# A minibinder for a Marinimicrobia methyltransferase domain protein

The target is the methyltransferase small domain-containing protein from Marinimicrobia bacterium.

Target sequence: MKASYRPTTSRVRKSIFDMLGDLDDYSVLDLFAGSGILGFEAASRGATEITFVDKNRRNVKLIQVNSQIFQDQVDMKVICKDWYQYLRVRHEYDIIFADPPYGKIDIAKLVEKCLTTLLNNGRFVLETSSRESIPVGGRSKKFGDTMITIWTKTV

Starting binder sequence: MSPEEQLAALEKAFRRLAFRFFQLSTEEGVEFTPEEEEVLERFKRILKAAAEDPSYIEEAKEAKRAFEEVLARF

Every structure here is a computational prediction, and every outcome is calculated from the predicted interface rather than measured.

## Helix 1 and the surface around the target's F40

We begin with F19L, in the binder's first helix, and computed binding goes down sharply. In the starting design, F19 lies against the target's I37, F40, E41 and S44. Leucine still meets F40, E41 and S44, but it no longer reaches I37. Both side chains are hydrophobic, so the difference probably comes from the reach and broad, flat face of the aromatic ring. We keep F19.

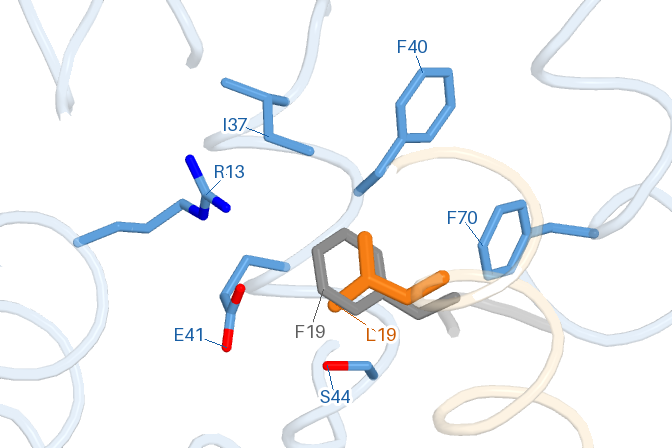
The binder's F19L, with the old side chain in gray, the new one in orange, and target residues including I37, F40, E41 and S44 in blue. Throughout, dashed lines are the polar contacts of just the one model drawn; the discussion ignores those that don't recur across predictions.

With F19I, at the same position, the modelled interaction gets much weaker. Isoleucine cannot be placed reliably, so we have no new contacts to set beside those of phenylalanine. It branches close to the backbone, and may be poorly shaped to span the target from I37 to S44.

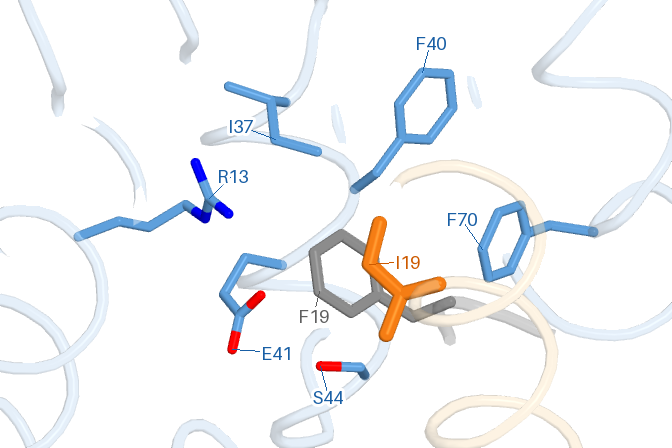
F19I in the binder, shown with the target's I37, F40, E41 and S44.

## Helix 2 and the target's stretch from Q68 to D72

Now cross to the second helix, where K44E is predicted to be damaging. The binder's lysine hydrogen bonds to the backbone of the target's Q68 and I69 and rests against D72. Glutamate gives up those bonds, touches Q71, and brings a negative charge near the negative D72. A carboxylate cannot donate hydrogen bonds as lysine does, so the lost bonds and the repulsion may both contribute.

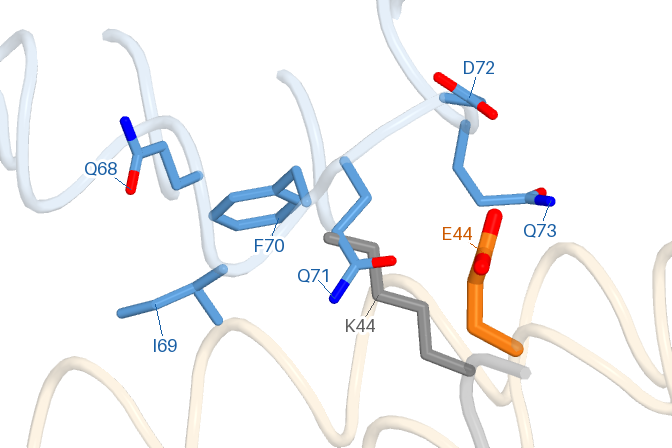
The binder's K44E beside target residues Q68 through Q73.

One helical turn along we have K48E, and computed binding drops. The binder's K48 only grazes the target's D72, whereas glutamate sits against it, acid next to acid. There is little contact to lose here, which makes charge repulsion the likely explanation. The starting design remains the best design so far.

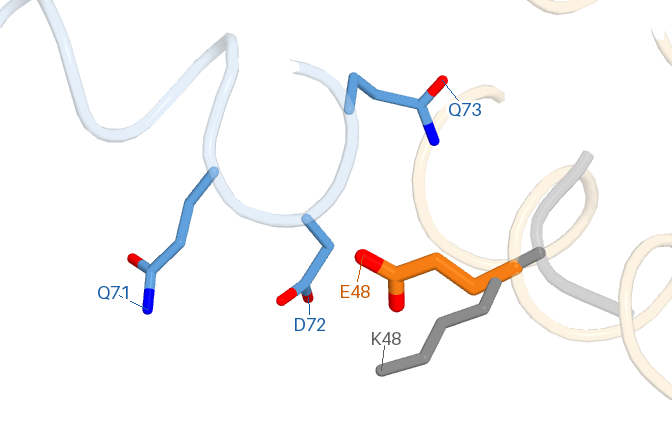
K48E on the binder's second helix, with the target's Q71, D72 and Q73.

What about L40V, on the same helix? It is predicted to be tolerated, with essentially no change. Leucine and valine both touch the target's I69, and in this variant the binder's F14 and A18 pick up contact with I69 too. A shorter hydrophobic side chain seems sufficient, but it offers no advantage, so L40 stays.

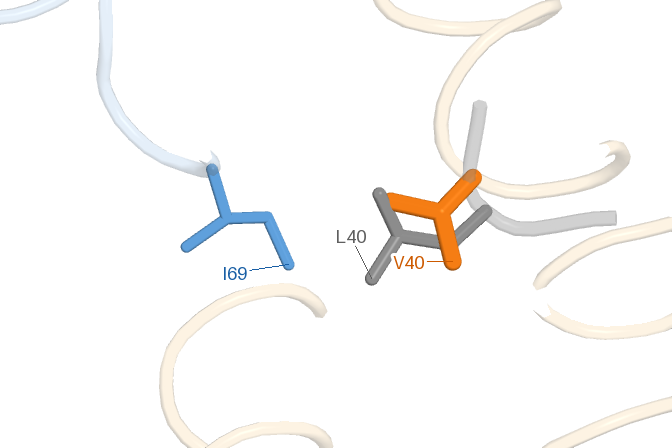
The binder's L40V next to the target's I69.

## Helix 1 opposite the target's I69 and F70

The next variant combines F14I, A18I and F21V in helix 1, and the modelled interaction gets weaker. The binder's position 14 still touches the target's Q73, position 21 still touches I69, and position 18 adds I69 to its contact with F70. Meanwhile, the binder's K44 loses its hydrogen bond to the backbone of the target's Q68. All the new residues are beta-branched, which helices tend to disfavor, but we cannot assign the loss to any one mutation. None is kept.

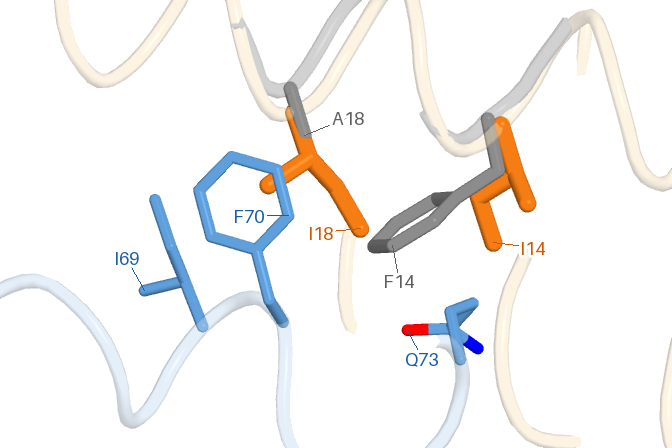
The binder's A18I and F14I, with the target's I69, F70 and Q73.

Taken alone, A18M is predicted to be severely damaging. The binder's alanine sets its methyl group against the target's F70, while the prediction gives no trustworthy placement for methionine. We can only infer the cause: the gap between the helices may be too narrow for a long side chain.

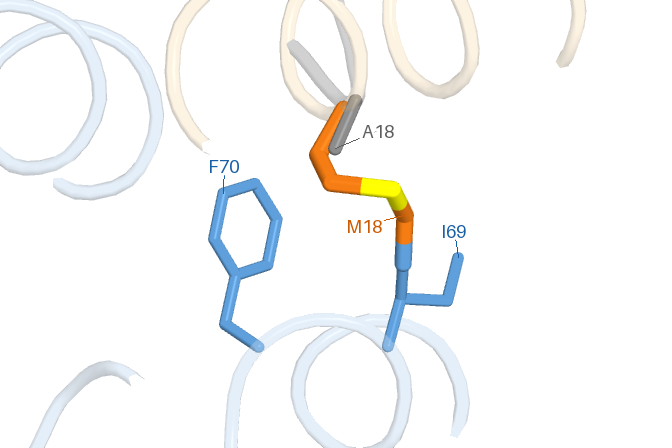
A18M in the binder, opposite the target's I69 and F70.

Going smaller, A18G leaves computed binding about where it was. Without the methyl group, the binder's position 18 only brushes the target's I69 and F70. That suggests alanine's own contact contributes little, and that being small is what matters here. With nothing gained, we keep A18.

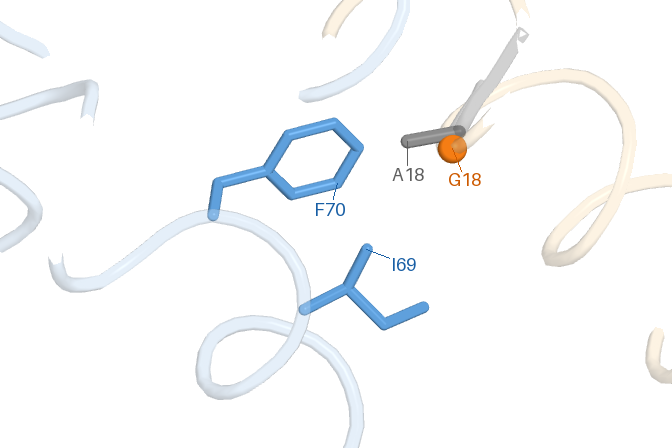
The binder's A18G, shown with I69 and F70 of the target.

## The target's helical face, from S44 across to Q71

Back in helix 2, K44G is predicted to be advantageous. Glycine loses lysine's hydrogen bonds to the backbone of the target's Q68 and I69, along with the D72 contact, and has just a glancing contact with Q71. But notice what happens in helix 1: the binder's F14 now meets the target's F70 and Q71, and its F19 also reaches F70. Removing the long side chain may let the binder settle differently, with the new packing outweighing the lost bonds. This variant becomes the best design so far.

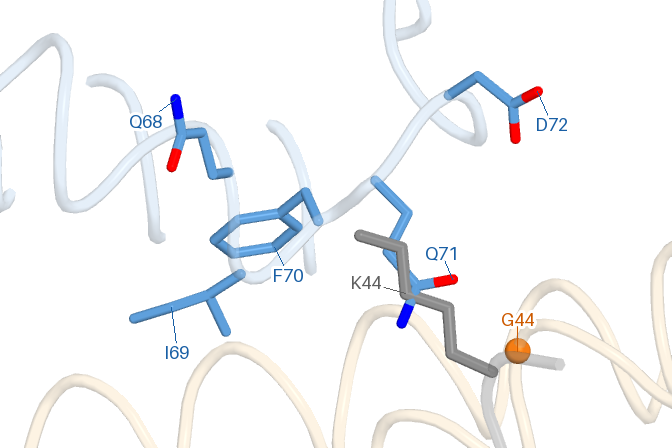
K44G in the binder, alongside target residues Q68 through D72.

On that background, F19S sends computed binding steeply down. The binder's F19 now covers the target's I37, F40, E41, S44 and F70, and the serine variant yields no dependable arrangement to compare. A small polar side chain presumably leaves much of that surface uncovered, so we stay with phenylalanine.

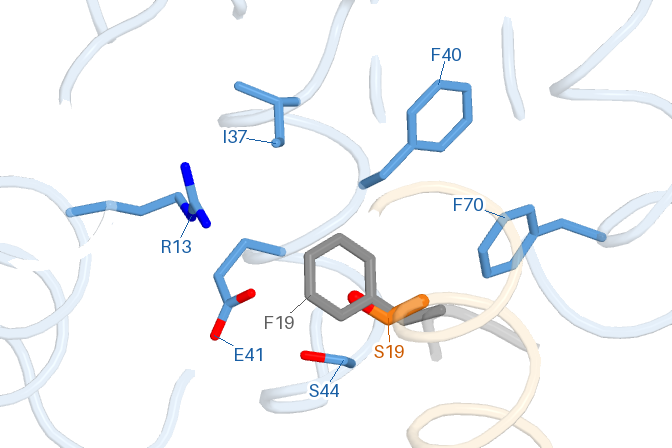
The binder's F19S, with target residues including I37, F40, S44 and F70.

F14Y adds a hydroxyl to a ring in helix 1, and the modelled interaction weakens. The binder's phenylalanine lies against the target's F70, Q71 and Q73. Tyrosine keeps the F70 and Q73 contacts and forms hydrogen bonds to Q71 and the backbone of I69. The contacts alone do not explain the loss, though the new bonds may fail to repay the cost of taking a hydroxyl out of water. F14 stays.

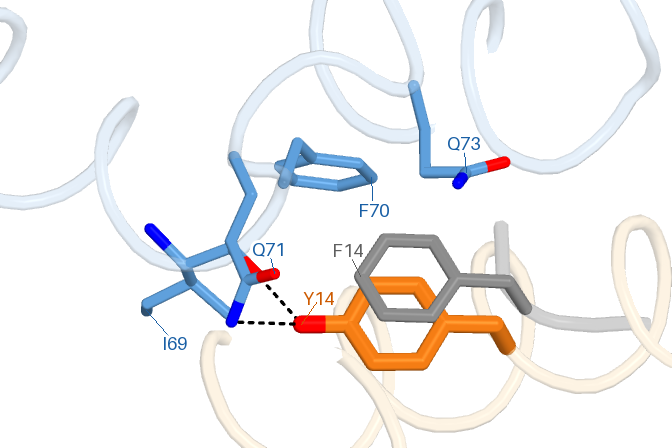
F14Y in the binder, among the target's I69, F70, Q71 and Q73.

Nearby, R16S makes no appreciable difference to computed binding. Arginine and serine alike only skim the target's S44, and although the binder's L47 gains a contact with the target's Q73, it brings no clear benefit. Position 16 appears to lie at the margin of the interface, and the mutation is not carried forward.

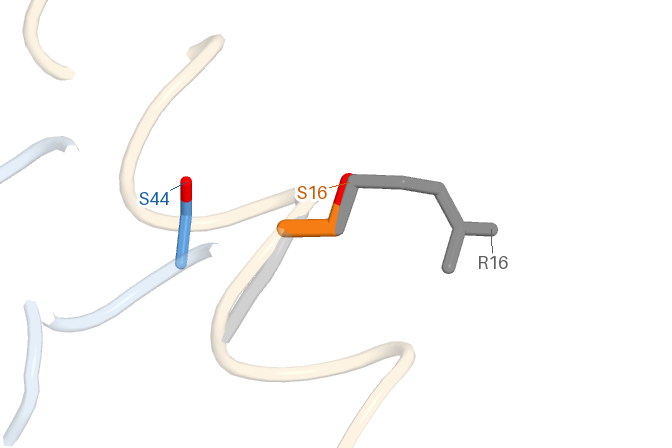
The binder's R16S near the target's S44.

## The hydrophobic patch at the target's F40, I69 and F70

Further along helix 1 comes F22I, and the modelled interaction gets much stronger. In the best design so far, F22 touches the target's I37, F40, N66 and I69. Isoleucine lets go of I37, keeps the others and adds F70, so its compact, branched shape may fit this patch more closely than a ring does.

The effects spread along the helix. The binder's E11 meets the target's Q73, and its R15 gains a hydrogen bond to the backbone of the target's A47 while trading contact with V74 for F70. The binder's F14 loses the target's F70 and Q71. Some of the gain may therefore come from this wider adjustment. We carry F22I forward with K44G.

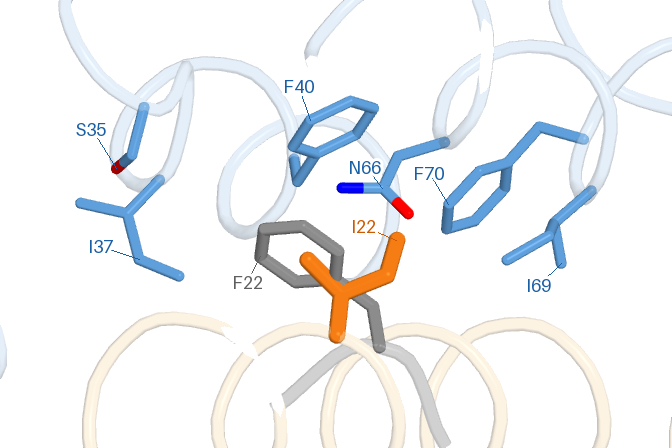
F22I in the binder, with target residues including I37, F40, N66, I69 and F70.

A turn away, A18F is predicted to be highly damaging. Where the binder's alanine touches only the target's F70, phenylalanine reaches F40, I69 and F70. Other contacts appear too: the binder's F14 and E41 meet the target's F70 and I69, respectively, and the backbone of its G44 hydrogen bonds to Q73. However, the binder's I22 loses I69 and F70, and its E11 loses Q73. The ring seems to crowd I22 off the surface they share, consistent with position 18 having little room. We keep alanine.

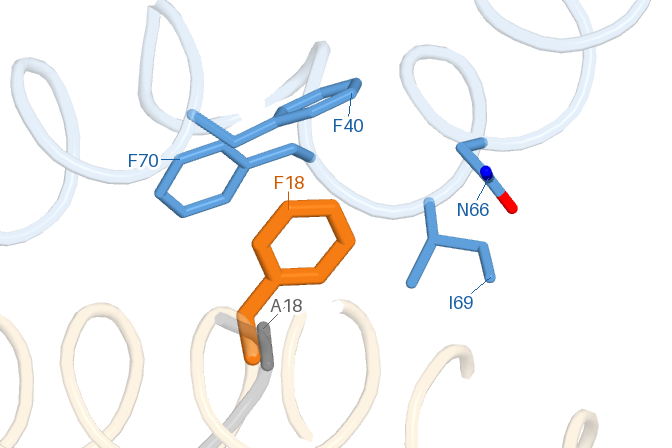
The binder's A18F, facing the target's F40, N66, I69 and F70.

## The target's Q73 loop and the neighboring helices

Now we take E11K and R16E in helix 1 together with G44K in helix 2, and computed binding goes up. The binder's K11 keeps the contact that glutamate had with the target's Q73 and adds a hydrogen bond to it through its own backbone. E16, like the arginine before it, hardly reaches the target's S44. Where G44 had no consistent partner, K44 hydrogen bonds to the backbone of the target's Q68 and leans on Q71. The binder's R15 swaps a hydrogen bond to the Q73 backbone for packing against that residue, and its F14 loses Q73.

Remember that removing this same lysine was favorable earlier. Its effect may depend on the surrounding sequence, or the other mutations may supply the gain, and this variant cannot tell us which. All three enter the best design so far.

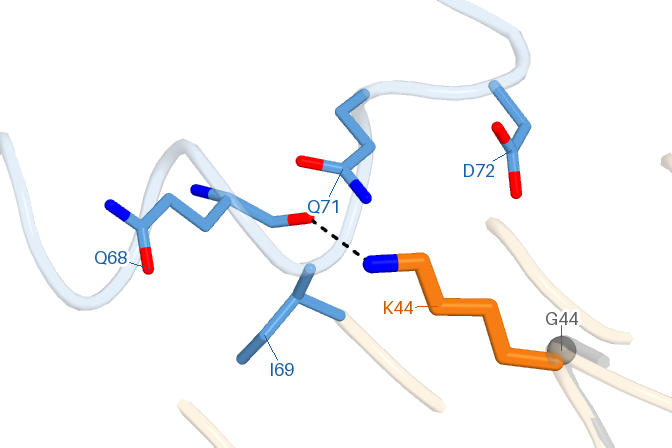
G44K in the binder, beside the target's Q68, I69, Q71 and D72.

With F19P, the modelled interaction becomes far weaker. The ring that covers the target's I37, F40, E41 and S44 is gone, and the position of the proline is uncertain. Proline also lacks the backbone hydrogen bond donor that a helix relies on, so it may distort helix 1 on top of the lost packing. F19 is retained.

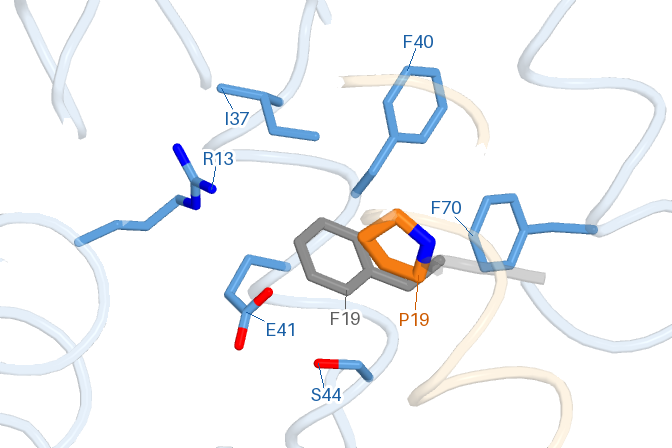
The binder's F19P, shown with the target's I37, F40, E41 and S44.

In helix 2, K44Y lowers computed binding by a large margin. Tyrosine gives up lysine's hydrogen bond to the backbone of the target's Q68, keeps Q71, touches Q73 and hydrogen bonds to D72. At the same time, the binder's K11 loses both its hydrogen bond and its packing with Q73, and its F14 shifts from the target's I69 to F70 and Q73. A bulky, rigid ring here plausibly disturbs the way helix 1 meets the loop. We keep K44.

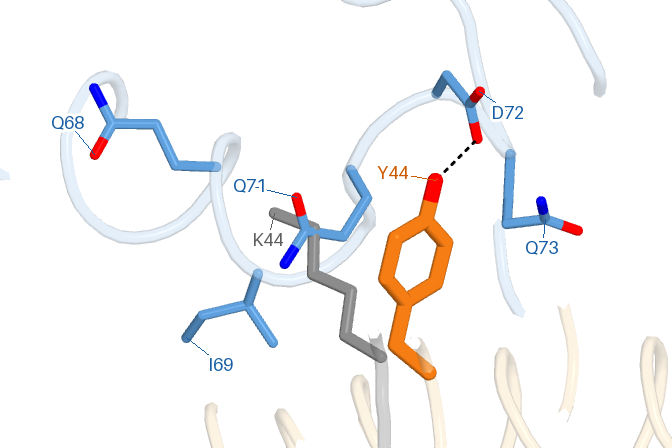
K44Y in the binder, with the target's Q68, I69, Q71, D72 and Q73.

## The whole interface

The best design overall is: MSPEEQLAALKKAFRELAFRFIQLSTEEGVEFTPEEEEVLERFKRILKAAAEDPSYIEEAKEAKRAFEEVLARF

It differs from the start by E11K, R16E and F22I, with position 44 back at lysine. Its computed binding is far stronger than that of the starting design, and its interface is predicted with confidence.

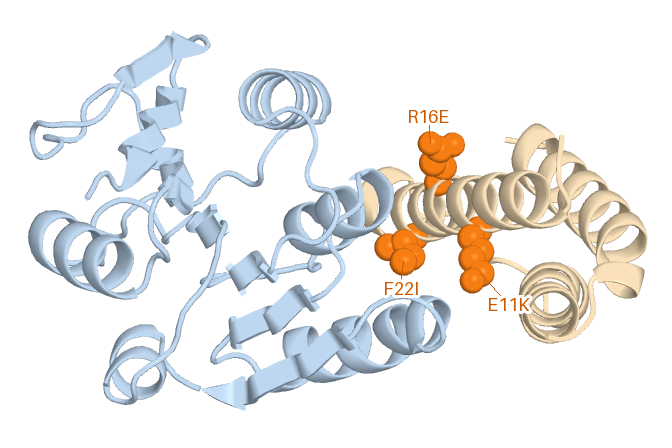
The whole final complex, with the target in pale blue, the binder in pale orange, and side chains that differ from the start as orange spheres.

So what does this target want from a binder? The predictions favor a hydrophobic face on helix 1 with a particular shape. They favor phenylalanine at position 19, spread over the target's I37, F40, E41 and S44, and isoleucine at 22, against F40, N66, I69 and F70. Position 18 does best small, as alanine or glycine. The binder's F14, F21 and L40 gather around the target's I69, with phenylalanine preferred to tyrosine at 14 and valine tolerated at 40.

Around that core, the favored design makes polar contacts. Its K11 backbone bonds to the target's Q73, and its R15 to the backbone of the target's A43. Its E27 and K48 form salt bridges with the target's R13 and D72, respectively. Of these binder positions, only 48 is tested alone. Position 44 can be lysine or glycine, depending on the background, and position 16 appears permissive.

The predictions argue against leucine, isoleucine, serine or proline at the binder's position 19, bulk at 18, tyrosine at 44, and a negative charge at 44 or 48, next to the target's D72.